The binder covers a surface of a thioredoxin domain-containing protein from unclassified Betaproteobacteria that comprises one face of a helix, a neighboring strand and a loop near the N-terminus. The binder is a nanobody, and both chains are numbered sequentially, without an antibody numbering scheme. All structures and binding outcomes here come from computation rather than measurement.

Target sequence: MGEALKRNDGLLVICLCAAWCYVCNDFQPVVARMALADGANRYLWLDIEDDAALADDIEIDNFPTFAVYRGGESLFFGVTRAQEGAVARTIAALAQSDARPIEVPEAVAKLPAALASATQSG

Starting nanobody: QVQLVESGGGLVQAGGSLRLSCAASGFIFSLAGMAWYRQAPGKEREWVAAIDDDGSFIKYADSVKGRFTISRDNAKNTVYLQMNSLKPEDTAVYYCYVFDHREYWGQGTQVTVSA

The predicted pose of the binder on its target:
Amino acid sequence: MGEALKRNDGLLVICLCAAWCYVCNDFQPVVARMALADGANRYLWLDIEDDAALADDIEIDNFPTFAVYRGGESLFFGVTRAQEGAVARTIAALAQSDARPIEVPEAVAKLPAALASATQSG
Amino acid sequence: QVQLVESGGGLVQAGGSLRLSCAASGFIFSLAGMAWYRQAPGKEREWVAAIDDDGSFIKYADSVKGRFTISRDNAKNTVYLQMNSLKPEDTAVYYCYVFDHREYWGQGTQVTVSA
Repeated sequence: MGEALKRNDGLLVICLCAAWCYVCNDFQPVVARMALADGANRYLWLDIEDDAALADDIEIDNFPTFAVYRGGESLFFGVTRAQEGAVARTIAALAQSDARPIEVPEAVAKLPAALASATQSG
Repeated sequence: QVQLVESGGGLVQAGGSLRLSCAASGFIFSLAGMAWYRQAPGKEREWVAAIDDDGSFIKYADSVKGRFTISRDNAKNTVYLQMNSLKPEDTAVYYCYVFDHREYWGQGTQVTVSA
């Protein structure tokens, strides 16, 4: 029974932002709407200060920064425009079966495992 | 602390109706979109319907279009799922969902549709 619940194609989409950043504050509702409408992919909004235990070792030069994974493999790590269309196009491209894993800093590569350890029920 | 509490599930015969409710607290409900998911035994959790904060955006999974209606009452901090013309394949645990920086899920309410 446990094996029947496996997810084959879903992405984990993480937006790294800061509450003091006005661009982030304006963009957060946009990401929330994307999460609401996307039944296939999981979304997470990480605040670099409030979630410092997870984010402190990740070097972020600008906001918003996205990290996107499939099955724990890194598919994307970078700054994006704070625009729904730009992010949605990136996610759609990464959702294709031919999206290839990329090399990322170790803290980014380990983030899905760290999240699984840190999250409560969910 | 975000809390989502579903109610209204039960046993119903095919062709029947149920109305699910999700009482929400711990966030500004009127600024958040809400969704319903369901999970049948042995299957992945499946998106069912979504409604944005003011109700101007509503979307349904193809499998429930025309039978299910999502709605919200911002004065009561509650989202609803009216389920009509129920089928045995609608049998599942139904979960309320909100995204507020991260995903939050209710504990779920069981809906069982007998043939």

Initially, the binder's CDR2 meets the helix, with A50 against target L36 and F57 against target R33. In CDR3, F99 lies between helix and strand, H101 and E103 hydrogen-bond to the strand's backbone, and R102 forms a salt bridge with target D51. Framework residues E44 and W47 touch target R7 and G39, respectively. Each mutant of the binder is compared with the baseline, the best design so far.

## G33M

Binder G33, in CDR1, grazes target L36. Methionine here is predicted to bind much more weakly and is discarded. No reliable binding mode emerges, possibly because a long side chain has no room against the helix.

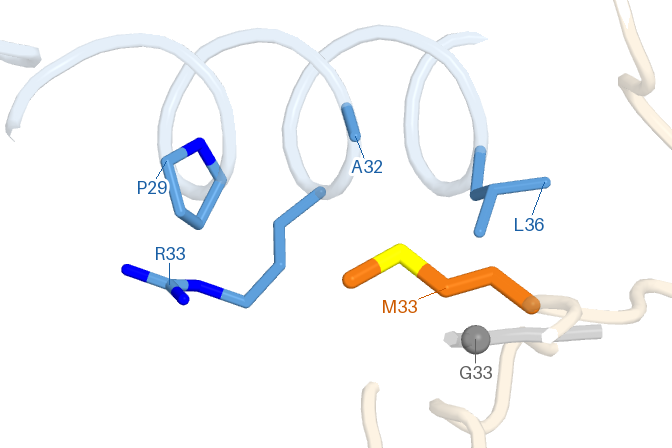
G33M near target A32, R33 and L36, with the old residue gray, the new one orange and target residues blue. Each close-up shows one of several predicted models, with close polar atoms joined by dashes; some don't hold up in repeat predictions, and the text doesn't count them.

## A35M

Binder A35 also lies just within reach of target L36. Its replacement by methionine gives a large predicted loss, so alanine stays. The mutant cannot be placed with confidence, which may again reflect crowding.

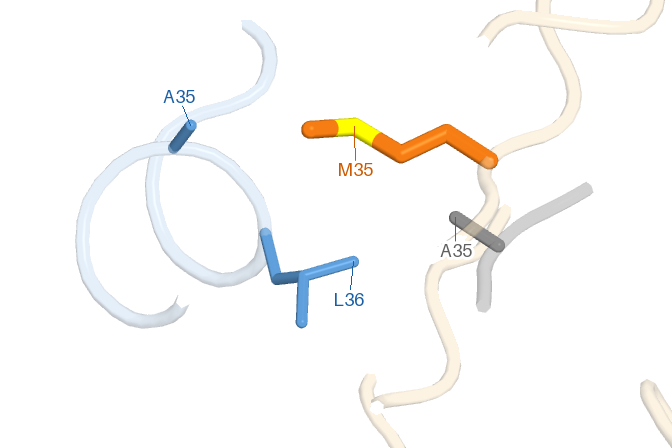
Binder A35M beside target A35 and L36.

## G33K

Lysine puts a positive charge where G33 brushes target L36. The calculation strongly disfavors it and finds no dependable complex, leaving the baseline unchanged. Since neutral methionine fares similarly, size is a likelier cause than charge.

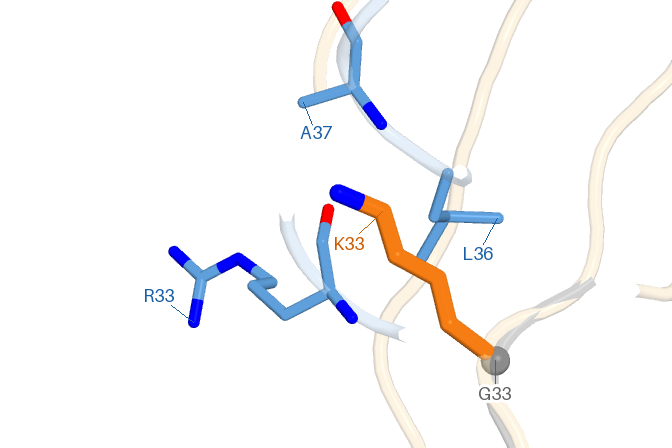
G33K overlaid on the baseline pose, with target R33, L36 and A37.

## D52N/F57W/H101K

Binder D52 lightly touches target R33 and L36, and F57 rests on target R33. H101 contacts target Q28 and W45, sharing a backbone hydrogen bond with the latter. The triple mutant is predicted to bind more tightly and becomes the baseline.

N52 has no persistent contact, W57 still lies against target R33, and K101 keeps both interactions with target W45 but loses Q28. The broader tryptophan ring may cover the arginine better, although no substitution can be credited individually.

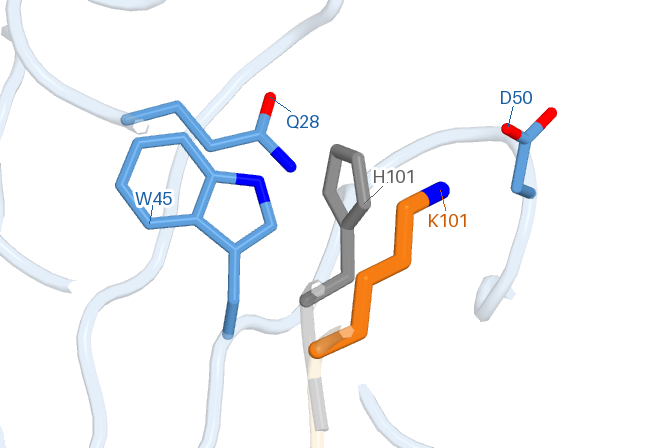
H101K with target Q28, W45 and D50.

## F99L

Leucine replaces the ring of F99, which sits among target A32, A35, Y43 and L44. Predicted binding is greatly reduced, and phenylalanine is kept. L99 retains the first three contacts but not L44. Binder A35 now meets target L36 and binder Y37 hydrogen-bonds to the helix backbone, yet these gains apparently cannot replace a flat aromatic ring.

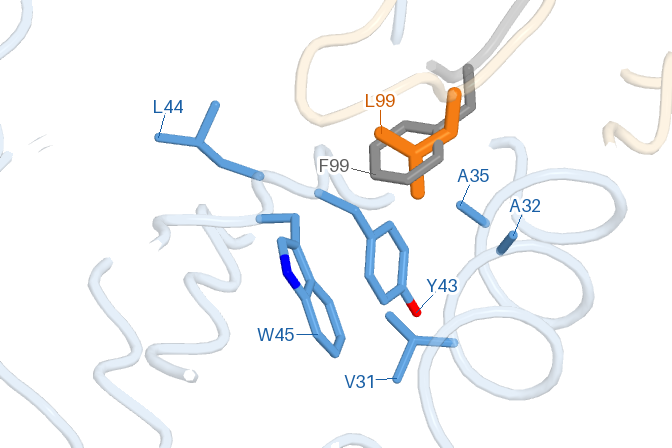
F99L among target A32, A35, Y43 and L44.

## Y97S/R102H/E103N

In the baseline, Y97 leans on target L36, R102 skims target Y43 and L44, and E103 forms a salt bridge with target K6 while touching target R42. Together, the substitutions are predicted to destabilize the complex severely and are dropped. No clear orientation remains. Losing an aromatic contact, a negative charge or both could be responsible.

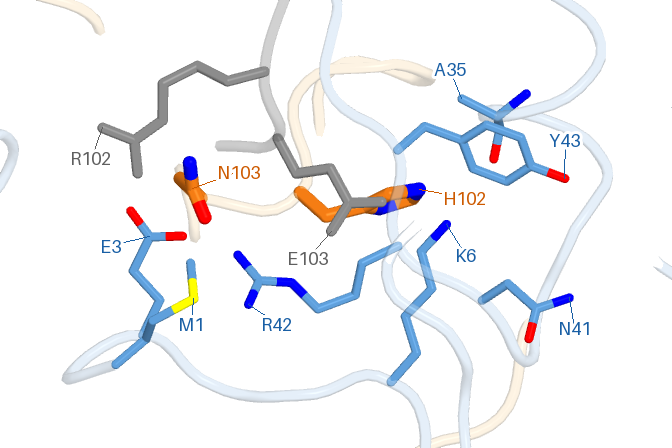
R102H/E103N overlaid on the baseline pose, near target K6, R42 and Y43.

## W57E/Y97A/F99W

This mutant alters three aromatic residues: W57 on target R33, Y97 on target L36, and F99 between helix and strand. The result is a large predicted loss, and the baseline stands. With no trustworthy structure, the removal of two rings cannot be separated from the enlargement of the third.

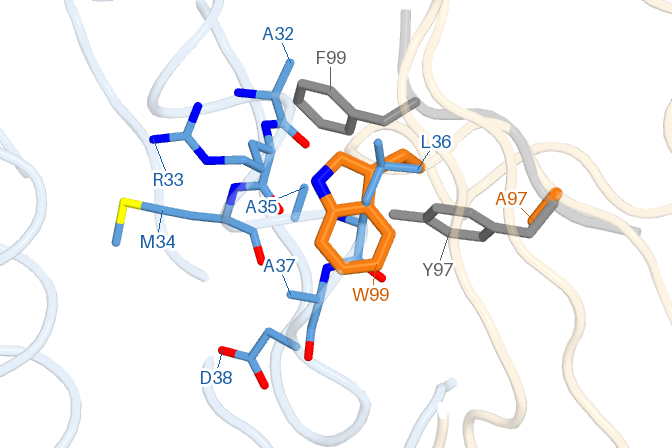
Y97A/F99W superimposed on the baseline pose, with target A32, A35 and L36.

## W57N/R102K/E103D

Asparagine replaces the ring lying on target R33. Charge is conserved at R102, marginally in contact with the strand, and at E103, which meets target K6 and R42. The mutant is predicted to bind far more weakly and is set aside. Its placement is uncertain, but the missing ring or aspartate's shorter reach may contribute.

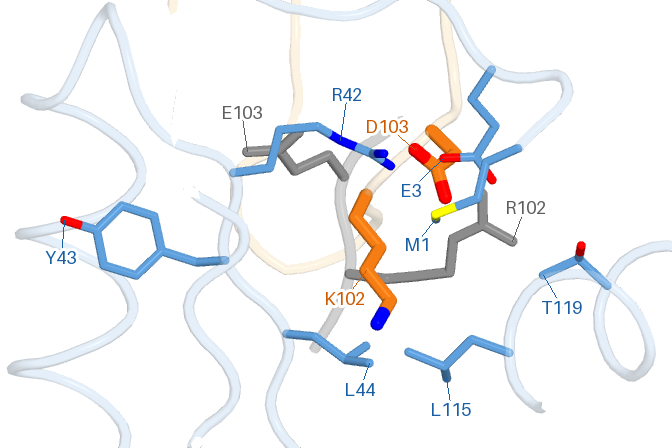
R102K/E103D laid onto the baseline pose, near target R42, Y43 and L44.

## Y97K

Here Y97, which rests against target L36, is changed alone. Lysine is strongly disfavored by the calculation and is not retained. No convincing complex results, perhaps because a flexible, charged side chain is a poor partner for leucine and lies near the like charge of target K6.

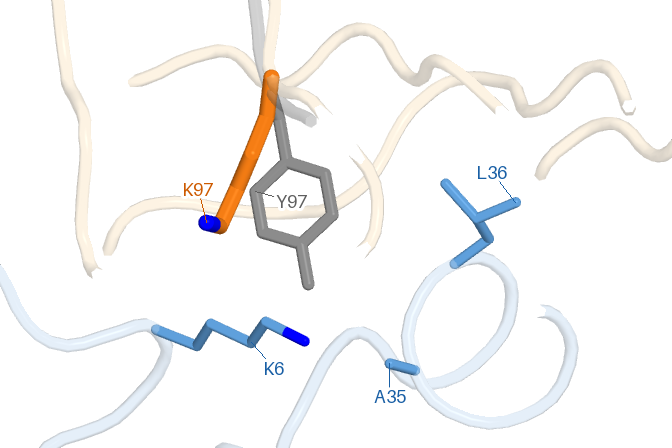
Y97K superimposed on the baseline pose, with target K6, A35 and L36.

## K101T

Binder K101 lies along target W45, and their backbones share a hydrogen bond. Threonine reduces predicted binding, so lysine stays. Both interactions survive, and the contacts therefore do not explain the loss.

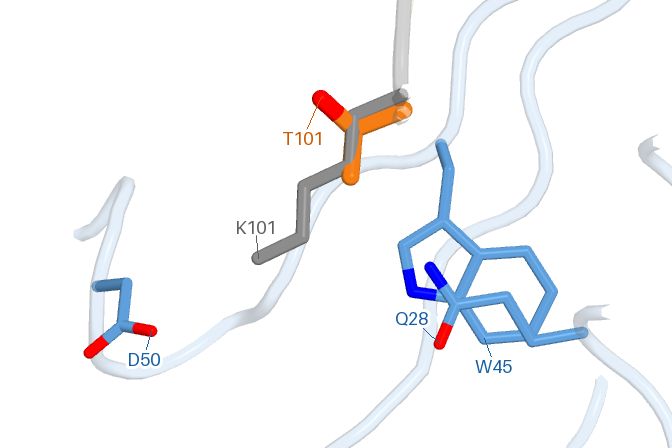
K101T with target Q28, W45 and D50.

## M34W

Binder M34, in CDR1, makes only glancing contact with target L36. Tryptophan is predicted to stabilize the complex and joins the baseline. W34 touches that leucine just as lightly, and binder F99 loses its contact with target L44. The benefit may be indirect, perhaps through the shape of CDR1.

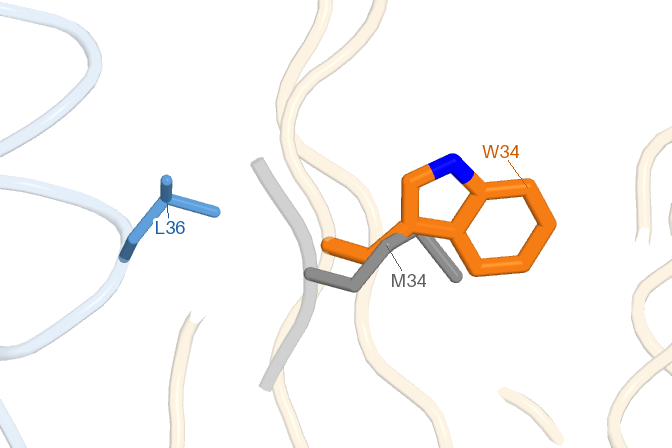
M34W and target L36.

## A35V/A50L/Y97W

All three substitutions add bulk around target L36. Binder A35 sits against it, A50 grazes it, and Y97 contacts both it and target K6. Predicted binding falls sharply, and none is carried forward. The complex has no well-defined arrangement, plausibly because the space around the leucine is overfilled.

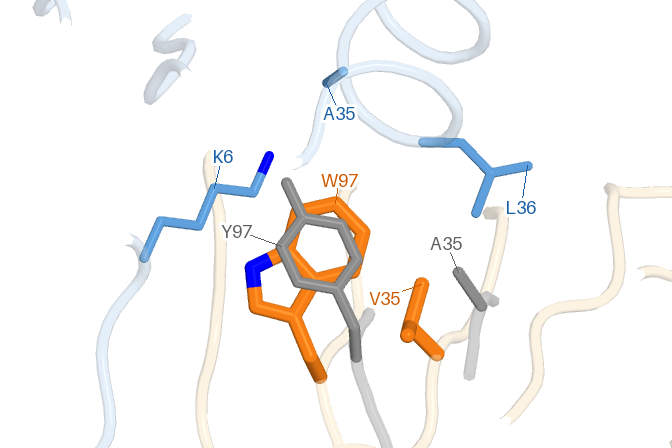
Binder A35V/Y97W near target K6, A35 and L36.

## Y97I

Isoleucine offers an aliphatic side chain where Y97 meets target K6 and L36. This mutant is predicted to bind more weakly, so tyrosine remains. I97 makes no lasting contact, although binder F99 now reaches target L36. Hydrophobicity alone seems insufficient without tyrosine's length and shape.

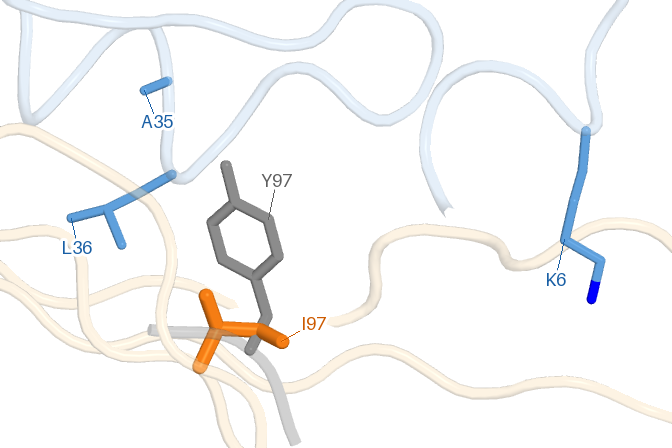
Y97I with target K6, A35 and L36.

## G33D

Aspartate introduces a short, acidic side chain where G33 skims target L36. It brings a large predicted loss and is rejected, with no credible binding mode. Neutral, positive and negative replacements now agree, suggesting a need for glycine's small size or backbone freedom.

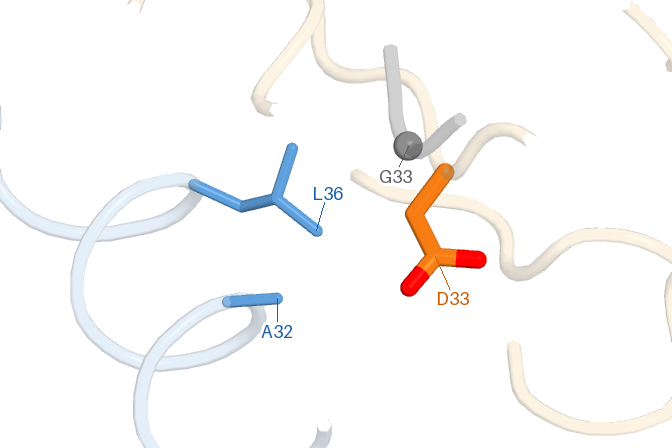
G33D beside target A32 and L36.

## N52D

Binder N52 has no steady partner on the target, and this substitution restores the starting aspartate. The calculation favors it, and it enters the baseline. D52 now forms a salt bridge with target R33, the likely source of the predicted gain. This suggests that the earlier triple mutant owed its advantage to F57W, H101K or both.

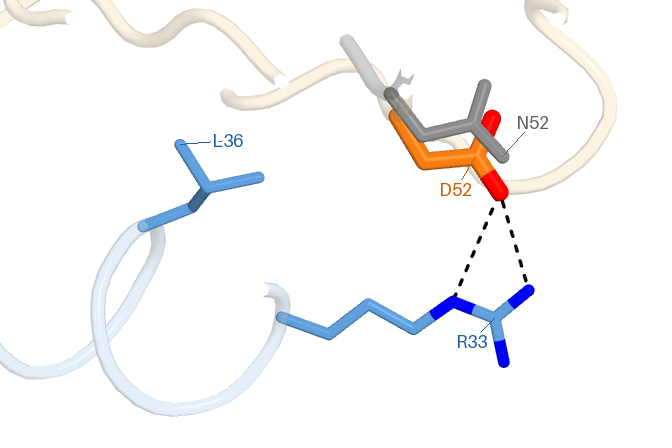
N52D with target R33 and L36.

## F99Y

Tyrosine adds a hydroxyl to F99, which contacts target A32, A35 and Y43. Predicted binding is reduced, and phenylalanine is retained. The ring keeps all three neighbors, but binder Y37 exchanges its hydrogen bond and packing with target K6 for contact with target G39, and binder E44 loses its salt bridge to target R7. Accommodating the hydroxyl may shift the framework.

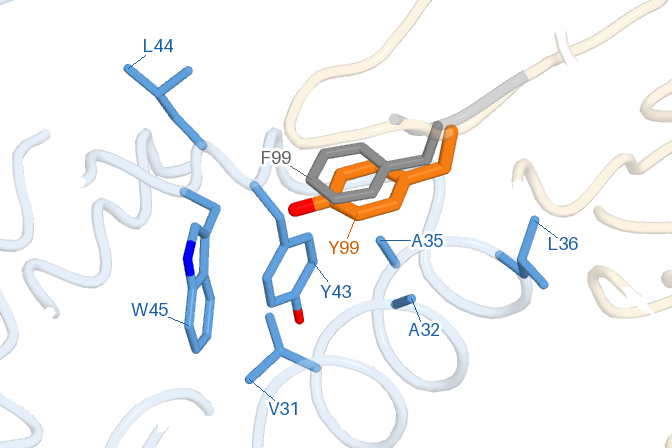
F99Y among target A32, A35 and Y43.

## The resulting design

The best design carries M34W/F57W/H101K and is predicted to bind much more tightly than the starting nanobody, with a confidently modelled interface.

Final sequence: QVQLVESGGGLVQAGGSLRLSCAASGFIFSLAGWAWYRQAPGKEREWVAAIDDDGSWIKYADSVKGRFTISRDNAKNTVYLQMNSLKPEDTAVYYCYVFDKREYWGQGTQVTVSA

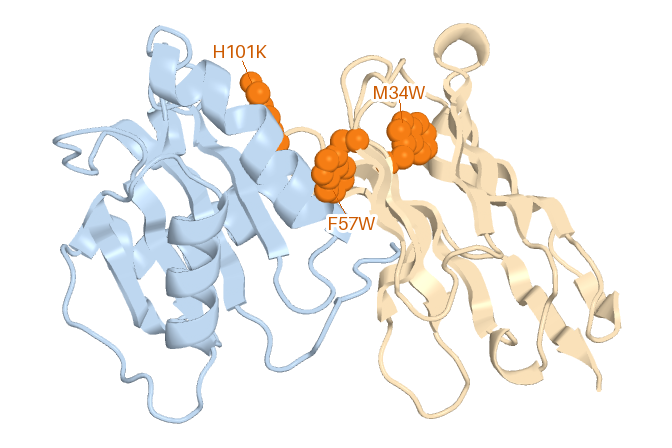
The final complex, with the target pale blue, the binder pale orange and the side chains of M34W/F57W/H101K as orange spheres.

The predictions favor a binder that fits closely around target L36, with small residues at binder positions 33, 35 and 50 and tyrosine at 97. Phenylalanine at 99 suits the patch formed by target A32, A35 and Y43 better than leucine or tyrosine does. Tryptophan is preferred to methionine at 34, despite little direct contact.

Around this core, the favored design answers the target's basic residues with acidic and aromatic side chains. D52 and W57 meet target R33, E103 pairs with target R42, and E44 pairs with target R7, while Y37, Y97 and W105 surround target K6. Backbone hydrogen bonding joins binder position 101 to target W45, where lysine is favored over threonine. The calculations argue against adding a side chain at 33, adding bulk at 35, or replacing the particular rings at 97 and 99.